Antibody Fv mutations against a Bacteroidota HMA domain-containing protein

This site on an HMA domain-containing protein from Bacteroidota posed a mixed chemical problem. Its loops were rich in aspartate, while its strands placed aliphatic side chains among polar and basic ones. A binder had to cover the nonpolar patches without stripping water from charged groups and leaving them unpaired.

Target sequence: MDILVFKTSVTQAQQVSKVKTLLTSIPAVIKWNFDLDDPDNILRVIADQLSPRQVESVLQTAGFSCQELDD

Starting antibody Fv: VH: QVQLVQSGAEVKKPGASVKVSCKASGYTFKYAYTHWVRQAPGQGLEWMGRIKTSSGYTKYAPRLQDRVTMTRDTSTSTVYMELSSLRSEDTAVYYCARGFYSPAELDYWGQGTTVTVSS VL: DVVMTQSPLSLPVTLGQPASISCKSSQSLDSVYGNWYLNWFQQRPGQSPRRLIYEYSIRSSGVPDRFSGSGSGTDFTLKISRVEAEDVGVYYCMQHKNGLITFGQGTRLEIK

The two are predicted to dock like this:
């Protein structure tokens, strides 16, 4: 079980609802949340053997920036 | 083995400042938040604020925002909390605690630092 | 500004008997997205706080199953099915909705 952390362009509740639909389509996703009080609009995903690139691609295709936190 | 180790006890006079350190180990420091919570003798827990350790972004409890400053040093995995214009009612044990994500909010706590403000 | 109100503030209990602590929030702690923002903490005498329950009902690692959390919306309950001597201490509920944290006043559990 891995914890993946991303900065995003998601800023509003209706956008979070759209992202929920996308994340629930990924079988490996167990849980997720957003921290929109963080200036990077943080998305956290708890998953079982999931590539961060898949999460990034899914959000990017929906029109949101999404980038795994790097060092 | 997540560990938060705080600096030692402090005795201060009213009007002074105090700076307490919290050294983290056993987790990816930059992905986390560090919270500060204090407890006056015989009283409950009061959240003071948090700092995002990667960016230094802070959020403070409104009651304390004029007097509290949190900083971090990523090279030593250490967070600092400074409280200025000390009053006797600031006498408390000050705890740091880890935040990261739900469910990781306040899951690990430091040992506490006693700060005594007396004339 | 979410106010957390615990009751009772003092809870004397006979060893082996159940205990129940109520926590009410001034705003709903539900999330449209399924995450709940309610934790419970235990502080034994002379120790740092320890998280017992997160997401209102999920036990933290190493917490005995005699502790359980329940509730919804604004009303939450911590239960201890059979109180043991090691359970003496102060219990706090905590909300962390919207990045601001507030604690309840604490409930002091004592063996009578």

All structures and binding effects described here were computed, and none was measured. Residues were numbered sequentially along each chain, without an antibody numbering scheme. Each mutant was made from, and compared with, the best design so far, called the parent.

1. The heavy chain received tryptophan in place of Tyr101, a CDR-H3 residue that lay against target Arg44. The mutation was predicted to be neutral, and the parent was kept. The indole-bearing residue touched target Lys31, Trp32, Asn33, Arg44 and Ile46, and its backbone hydrogen-bonded to Asn33. Heavy-chain Lys30 gained contact with target Asp70, while heavy-chain Tyr31 lost its packing against target Leu69, so gains and losses may have cancelled.

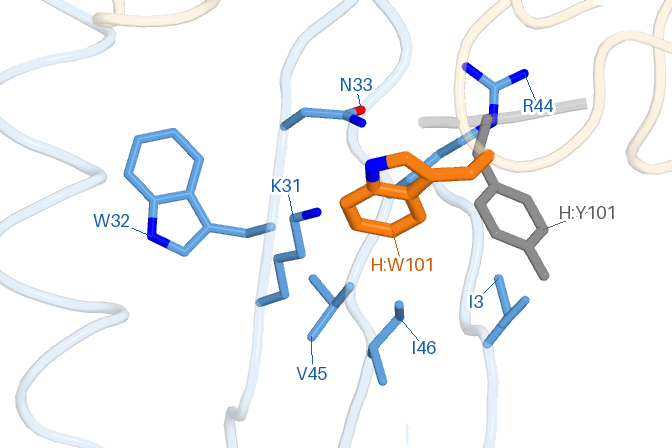
Tryptophan (orange) in place of heavy-chain Tyr101 (gray), with target residues in blue, including Trp32, Asn33, Arg44 and Ile46. Throughout, dashed lines are the polar contacts of just the one model drawn; only those that persist from model to model count as bonds in the text.

2. Valine in place of heavy-chain Tyr101 put a short, branched side chain where the ring had met target Arg44. The calculation neither favored nor disfavored it, and tyrosine stayed. The mutant could not be placed reliably on the target, which left its contacts unknown.

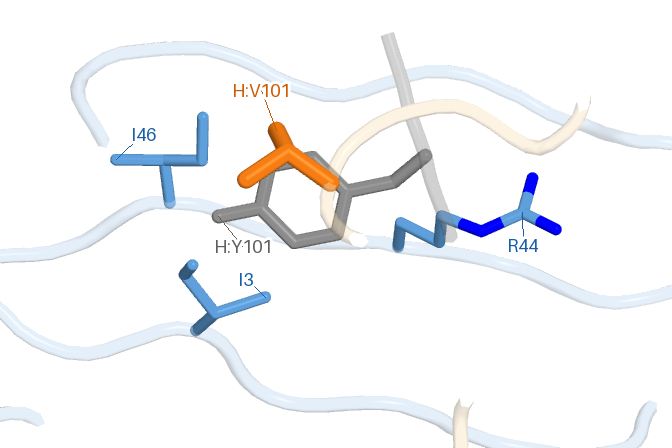
Valine in place of heavy-chain Tyr101, laid onto the parent's pose beside target Ile3, Arg44 and Ile46.

3. In CDR-L1, serine was put in place of light-chain Asn35, which rested against target Asn33. This was predicted to be harmless but no help, and it was not carried forward. The binding geometry was too uncertain to show what the shorter polar side chain did.

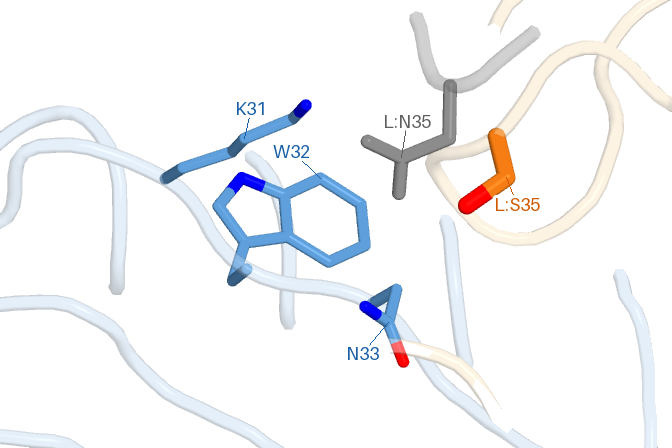
Serine in place of light-chain Asn35, with target Lys31, Trp32 and Asn33.

4. This mutant had proline in place of heavy-chain Tyr31, a CDR-H1 residue that touched target Leu69 and hydrogen-bonded to its backbone. The modelled interaction was about as strong as before, so the parent stood. Proline found no steady partner, and heavy-chain Lys30 lost its packing against target Asp71. These contacts with the target's tail apparently contributed little in this parent.

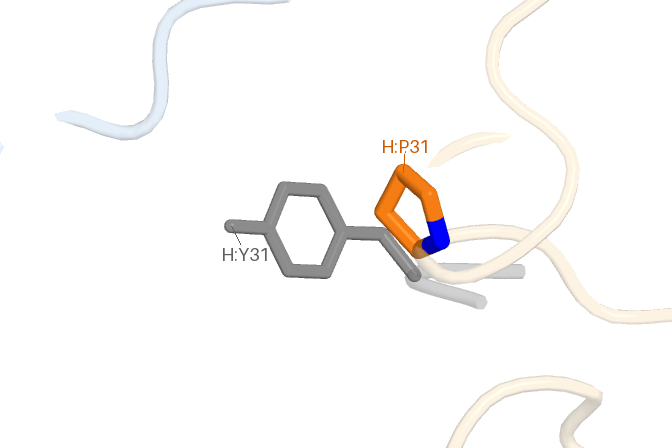
Proline in place of heavy-chain Tyr31, with the parent laid onto the mutant's pose and no target residue near enough to draw.

5. Tryptophan in place of heavy-chain Pro103 added bulk at a CDR-H3 position that only grazed target Ile46. The predicted effect was neutral, and proline was retained. No dependable pose emerged to show how the indole was accommodated.

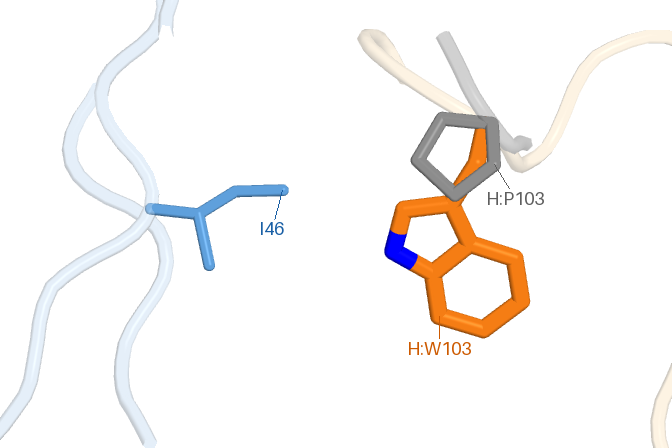
Tryptophan in place of heavy-chain Pro103, laid onto the parent's pose near target Ile46.

6. CDR-L3 took glycine in place of light-chain Asn98, which made marginal contact with target Asp37. The calculation was indifferent, and the mutation was dropped. Glycine brushed Asp37 just as lightly, suggesting that the amide had added little.

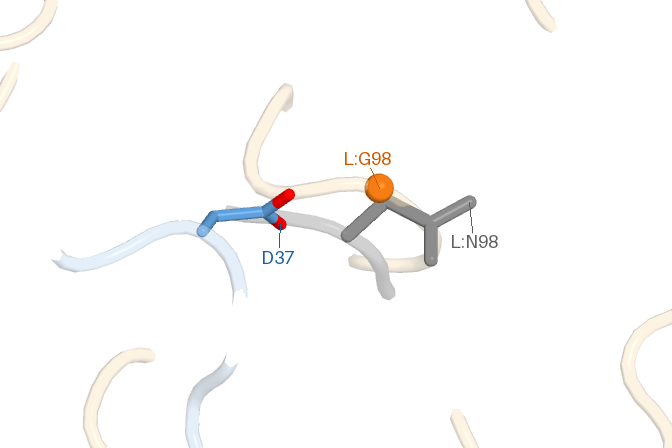
Glycine in place of light-chain Asn98, beside target Asp37.

7. Leucine was introduced in place of heavy-chain Ser102, a CDR-H3 residue just within reach of target Asn33. It was predicted to be neutral and was not kept. Leucine settled against Asn33, and heavy-chain Tyr33 met target Arg44, but heavy-chain Tyr31 no longer lay against target Leu69. Covering a polar amide with hydrocarbon may have offered little net gain.

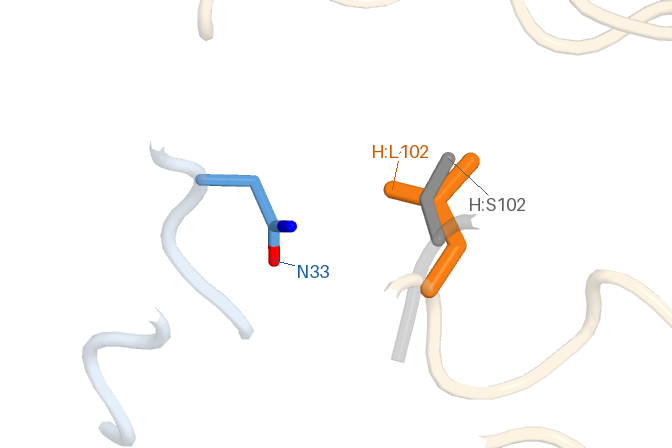
Leucine in place of heavy-chain Ser102, next to target Asn33.

8. Histidine in place of heavy-chain Tyr31 changed the ring that had contacted target Leu69 and hydrogen-bonded to its backbone. The modelled interaction got neither stronger nor weaker, leaving the parent in place. The pose shifted, with histidine against target Asp70 and Asp71 and heavy-chain Tyr101 against target Val5. As with proline, the result suggested a tolerant position.

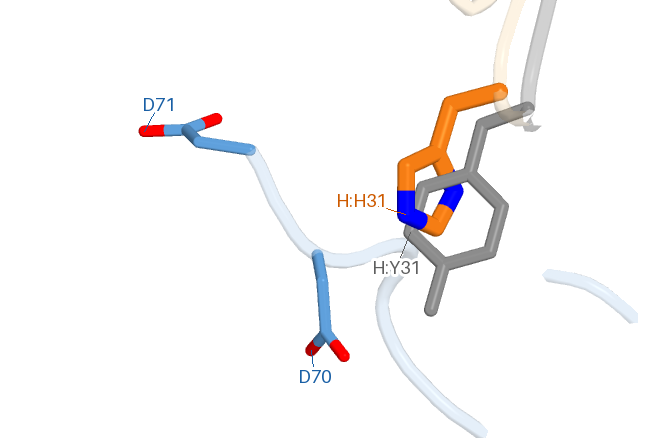
Histidine in place of heavy-chain Tyr31 near target Asp70 and Asp71, with the parent laid onto the mutant's pose.

9. CDR-H3 received methionine in place of heavy-chain Phe100, which covered target Ile3 and made a backbone hydrogen bond to target Arg44. The mutation was predicted to be harmless, without benefit, and phenylalanine stayed. Methionine preserved these interactions, and heavy-chain Lys52 gained contact with target Ile42. A flexible hydrophobic side chain seemed to serve as well as an aromatic one.

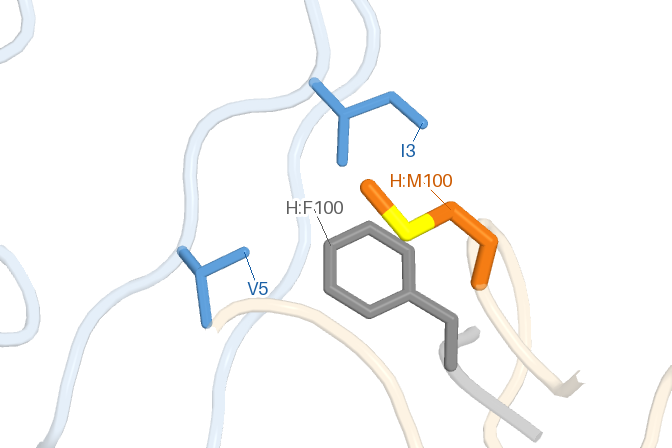
Methionine in place of heavy-chain Phe100, with target Ile3 and Val5.

10. Isoleucine was placed in CDR-H1 in place of heavy-chain Lys30, which lay along target Asp71 and formed a salt bridge with it. The prediction was neutral, and the parent was unchanged. Isoleucine touched target Asp70 and Asp71, while heavy-chain Tyr33 and Lys52 reached target Arg44 and Ile42, respectively. The lost salt bridge may have been worth little at the target's terminus, or the new packing may have offset it.

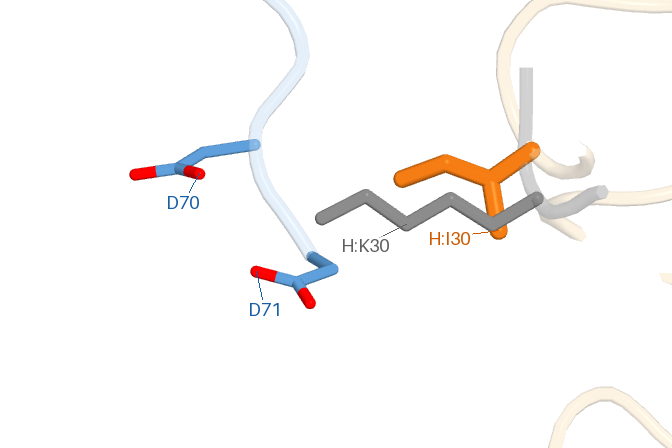
Isoleucine in place of heavy-chain Lys30, with target Asp70 and Asp71.

11. The light chain received asparagine in place of Tyr33, a CDR-L1 residue that leaned on target Ala13 and Val16. The modelled interaction got stronger, and this mutant became the parent. The asparagine lay against target Phe34 and shared a backbone-to-backbone hydrogen bond with it. Heavy-chain Tyr33 also gained packing against target Arg44, as did heavy-chain Lys59 against target Asp37. The smaller residue probably let the loop approach the target strand closely enough to pair main chains.

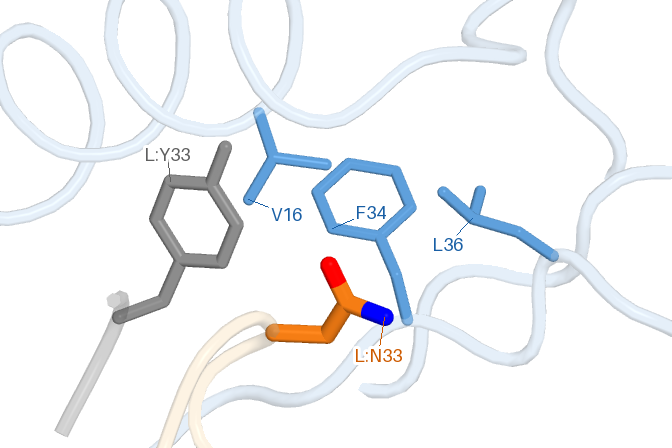
Asparagine in place of light-chain Tyr33 near target Val16, Phe34 and Leu36, with the parent laid onto the mutant's pose.

12. Aspartate in place of light-chain Glu55 shortened the CDR-L2 side chain that formed a salt bridge with target Lys31. The calculation showed no real preference, so glutamate remained. The bridge persisted, implying that either acid could reach the flexible lysine.

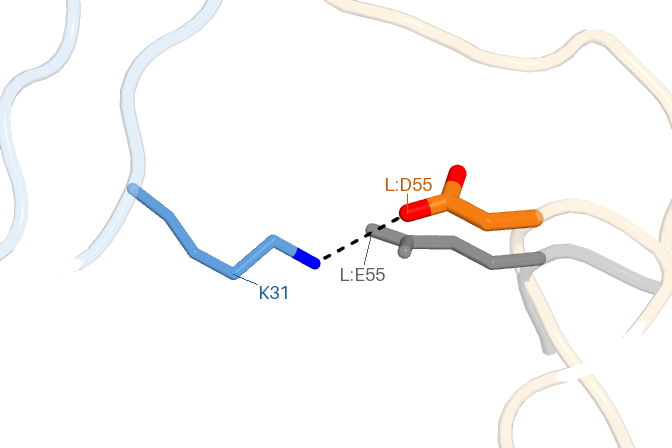
Aspartate in place of light-chain Glu55, beside target Lys31.

13. This mutant carried leucine in place of heavy-chain Pro103, which in the current parent sat against target Asp35. The mutation was predicted to be deleterious and was discarded. Leucine held no steady contact, and the pose moved. Heavy-chain Tyr101 reached target Val5 and Leu69, and light-chain Gly99 gained a backbone hydrogen bond to target Asp37. However, heavy-chain Tyr31 lost contact with target Val5 and its backbone hydrogen bond to target Arg44, and heavy-chain Tyr33 lost its hydrogen bond to target Asp35. Proline may have supported this particular arrangement, since tryptophan had been tolerated in the earlier parent, where the position hardly met the target.

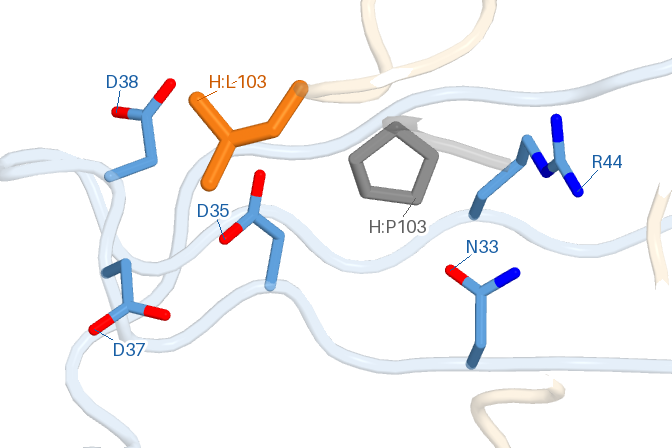
Leucine in place of heavy-chain Pro103, with target Asn33, Asp35, Asp37, Asp38 and Arg44.

14. CDR-H2 took arginine in place of heavy-chain Lys52, which touched target Asp38 and Ile42 and formed salt bridges with Asp38 and Asp40. The calculation strongly favored this mutant, and it became the parent. Arginine kept those interactions and also lay against Asp40, while heavy-chain Ser54 met target Leu69. Target Asp37 lost its salt bridge with heavy-chain Arg50 and its packing with heavy-chain Lys59. Since the charge was unchanged, the large predicted gain plausibly came from the broad, flat guanidinium group, which can hydrogen-bond across neighboring carboxylates.

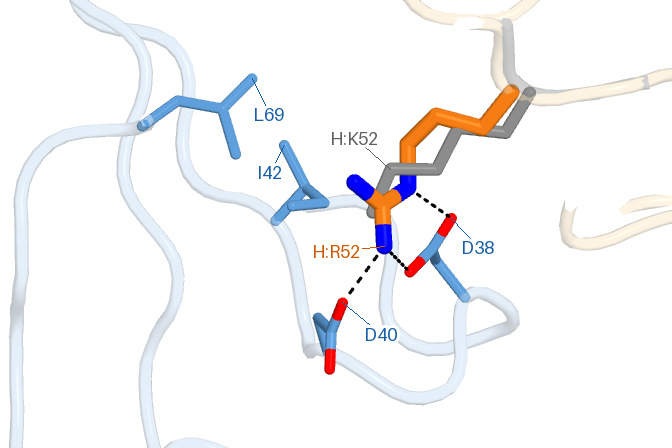
Arginine in place of heavy-chain Lys52, with target Asp38, Asp40, Ile42 and Leu69.

15. Phenylalanine in place of heavy-chain Tyr101 removed the hydroxyl from a residue that now contacted target Ile3 and Ile46 and made a backbone hydrogen bond to target Asn33. The modelled interaction got weaker, so tyrosine was kept. Phenylalanine retained those contacts and added target Lys31, Trp32, Asn33, Arg44 and Val45 as packing partners, which did not explain the loss. A wholly nonpolar ring may have suited this parent less well, although tryptophan and valine, also lacking the hydroxyl, had been neutral in the starting design.

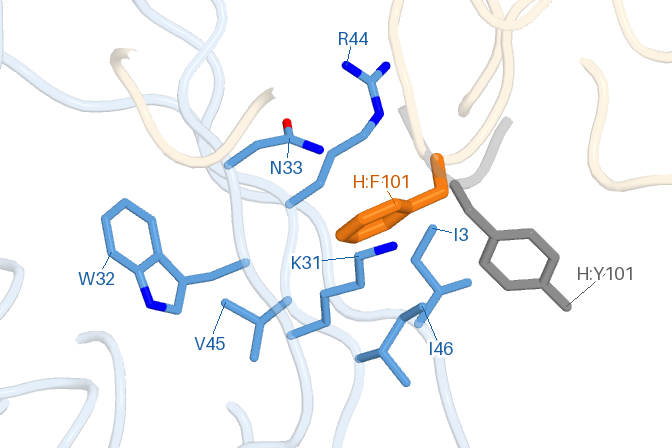
Phenylalanine in place of heavy-chain Tyr101, with target residues including Ile3, Asn33, Arg44 and Ile46.

16. Glutamine in place of light-chain Asn98 lengthened a side chain that only skimmed target Asp37. It was predicted to be neutral, and the parent was retained. Contact with Asp37 stayed faint, as it had with glycine, consistent with a peripheral position.

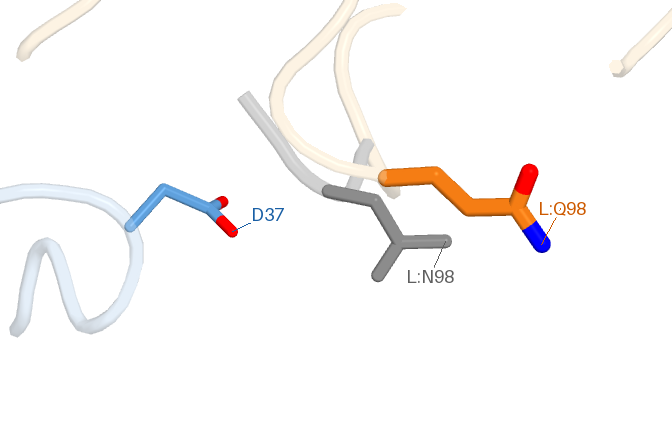
Glutamine in place of light-chain Asn98, beside target Asp37.

17. CDR-L1 received phenylalanine in place of light-chain Gly34, which scarcely reached target Trp32. The mutation was predicted to be neither helpful nor harmful and was not adopted. The ring rested on target Lys20, a contact perhaps too exposed to matter.

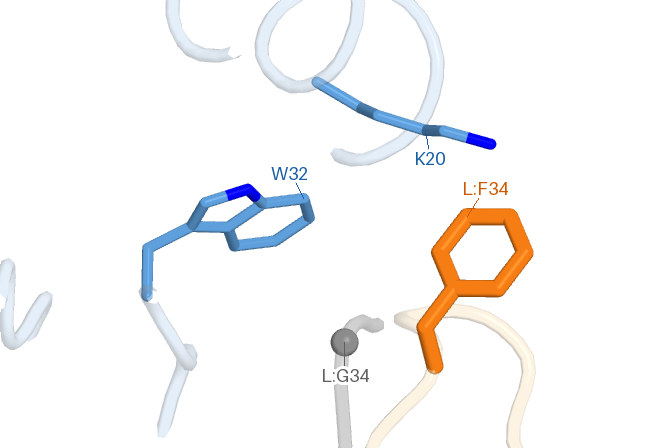
Phenylalanine in place of light-chain Gly34, with target Lys20 and Trp32.

The best design overall was mutant 14, which combined asparagine in place of light-chain Tyr33 with arginine in place of heavy-chain Lys52. Its modelled interaction was far stronger than that of the starting Fv, and its interface was predicted with confidence.

Final Fv sequence: VH: QVQLVQSGAEVKKPGASVKVSCKASGYTFKYAYTHWVRQAPGQGLEWMGRIRTSSGYTKYAPRLQDRVTMTRDTSTSTVYMELSSLRSEDTAVYYCARGFYSPAELDYWGQGTTVTVSS VL: DVVMTQSPLSLPVTLGQPASISCKSSQSLDSVNGNWYLNWFQQRPGQSPRRLIYEYSIRSSGVPDRFSGSGSGTDFTLKISRVEAEDVGVYYCMQHKNGLITFGQGTRLEIK

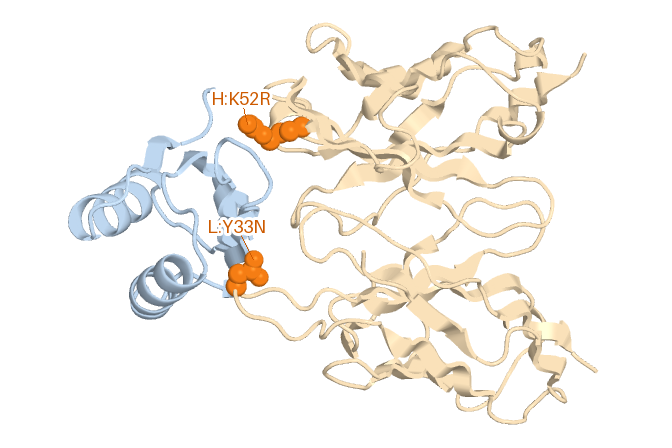
The whole final complex, with the target in pale blue, the binder in pale orange and the side chains that differ from the start as orange spheres.

The predictions favored a binder that met the target's acidic stretch with positive charges and hydrogen-bond donors, most clearly arginine at heavy-chain position 52, facing target Asp38 and Asp40. In the final model, heavy-chain Arg50 and Lys59 paired with target Asp35 and Asp37, respectively, heavy-chain Tyr33 hydrogen-bonded to target Asp35 and Asp38, and heavy-chain Tyr57 covered target Pro39. These supporting residues were never mutated, so their importance was inferred from contacts alone.

Over the strands, the favored design set heavy-chain Tyr31, Phe100 and Tyr101 against the patch formed by target Ile3, Val5, Ile46 and Leu69, with backbone hydrogen bonds to target Arg44 and Asn33. Heavy-chain position 100 accepted either hydrophobic residue examined, while the later parents preferred tyrosine to phenylalanine at 101 and proline to leucine at 103. On the light chain, either acid served at position 55 opposite target Lys31. Asparagine was favored over tyrosine at light-chain position 33, although its bond to target Phe34 was not among the final contacts.

The predictions argued against those phenylalanine and leucine mutations in CDR-H3, and gave no reward for simply adding hydrophobic bulk or touching more residues. What they favored was a smaller polar residue in CDR-L1 and a cation shaped to span the target's aspartates.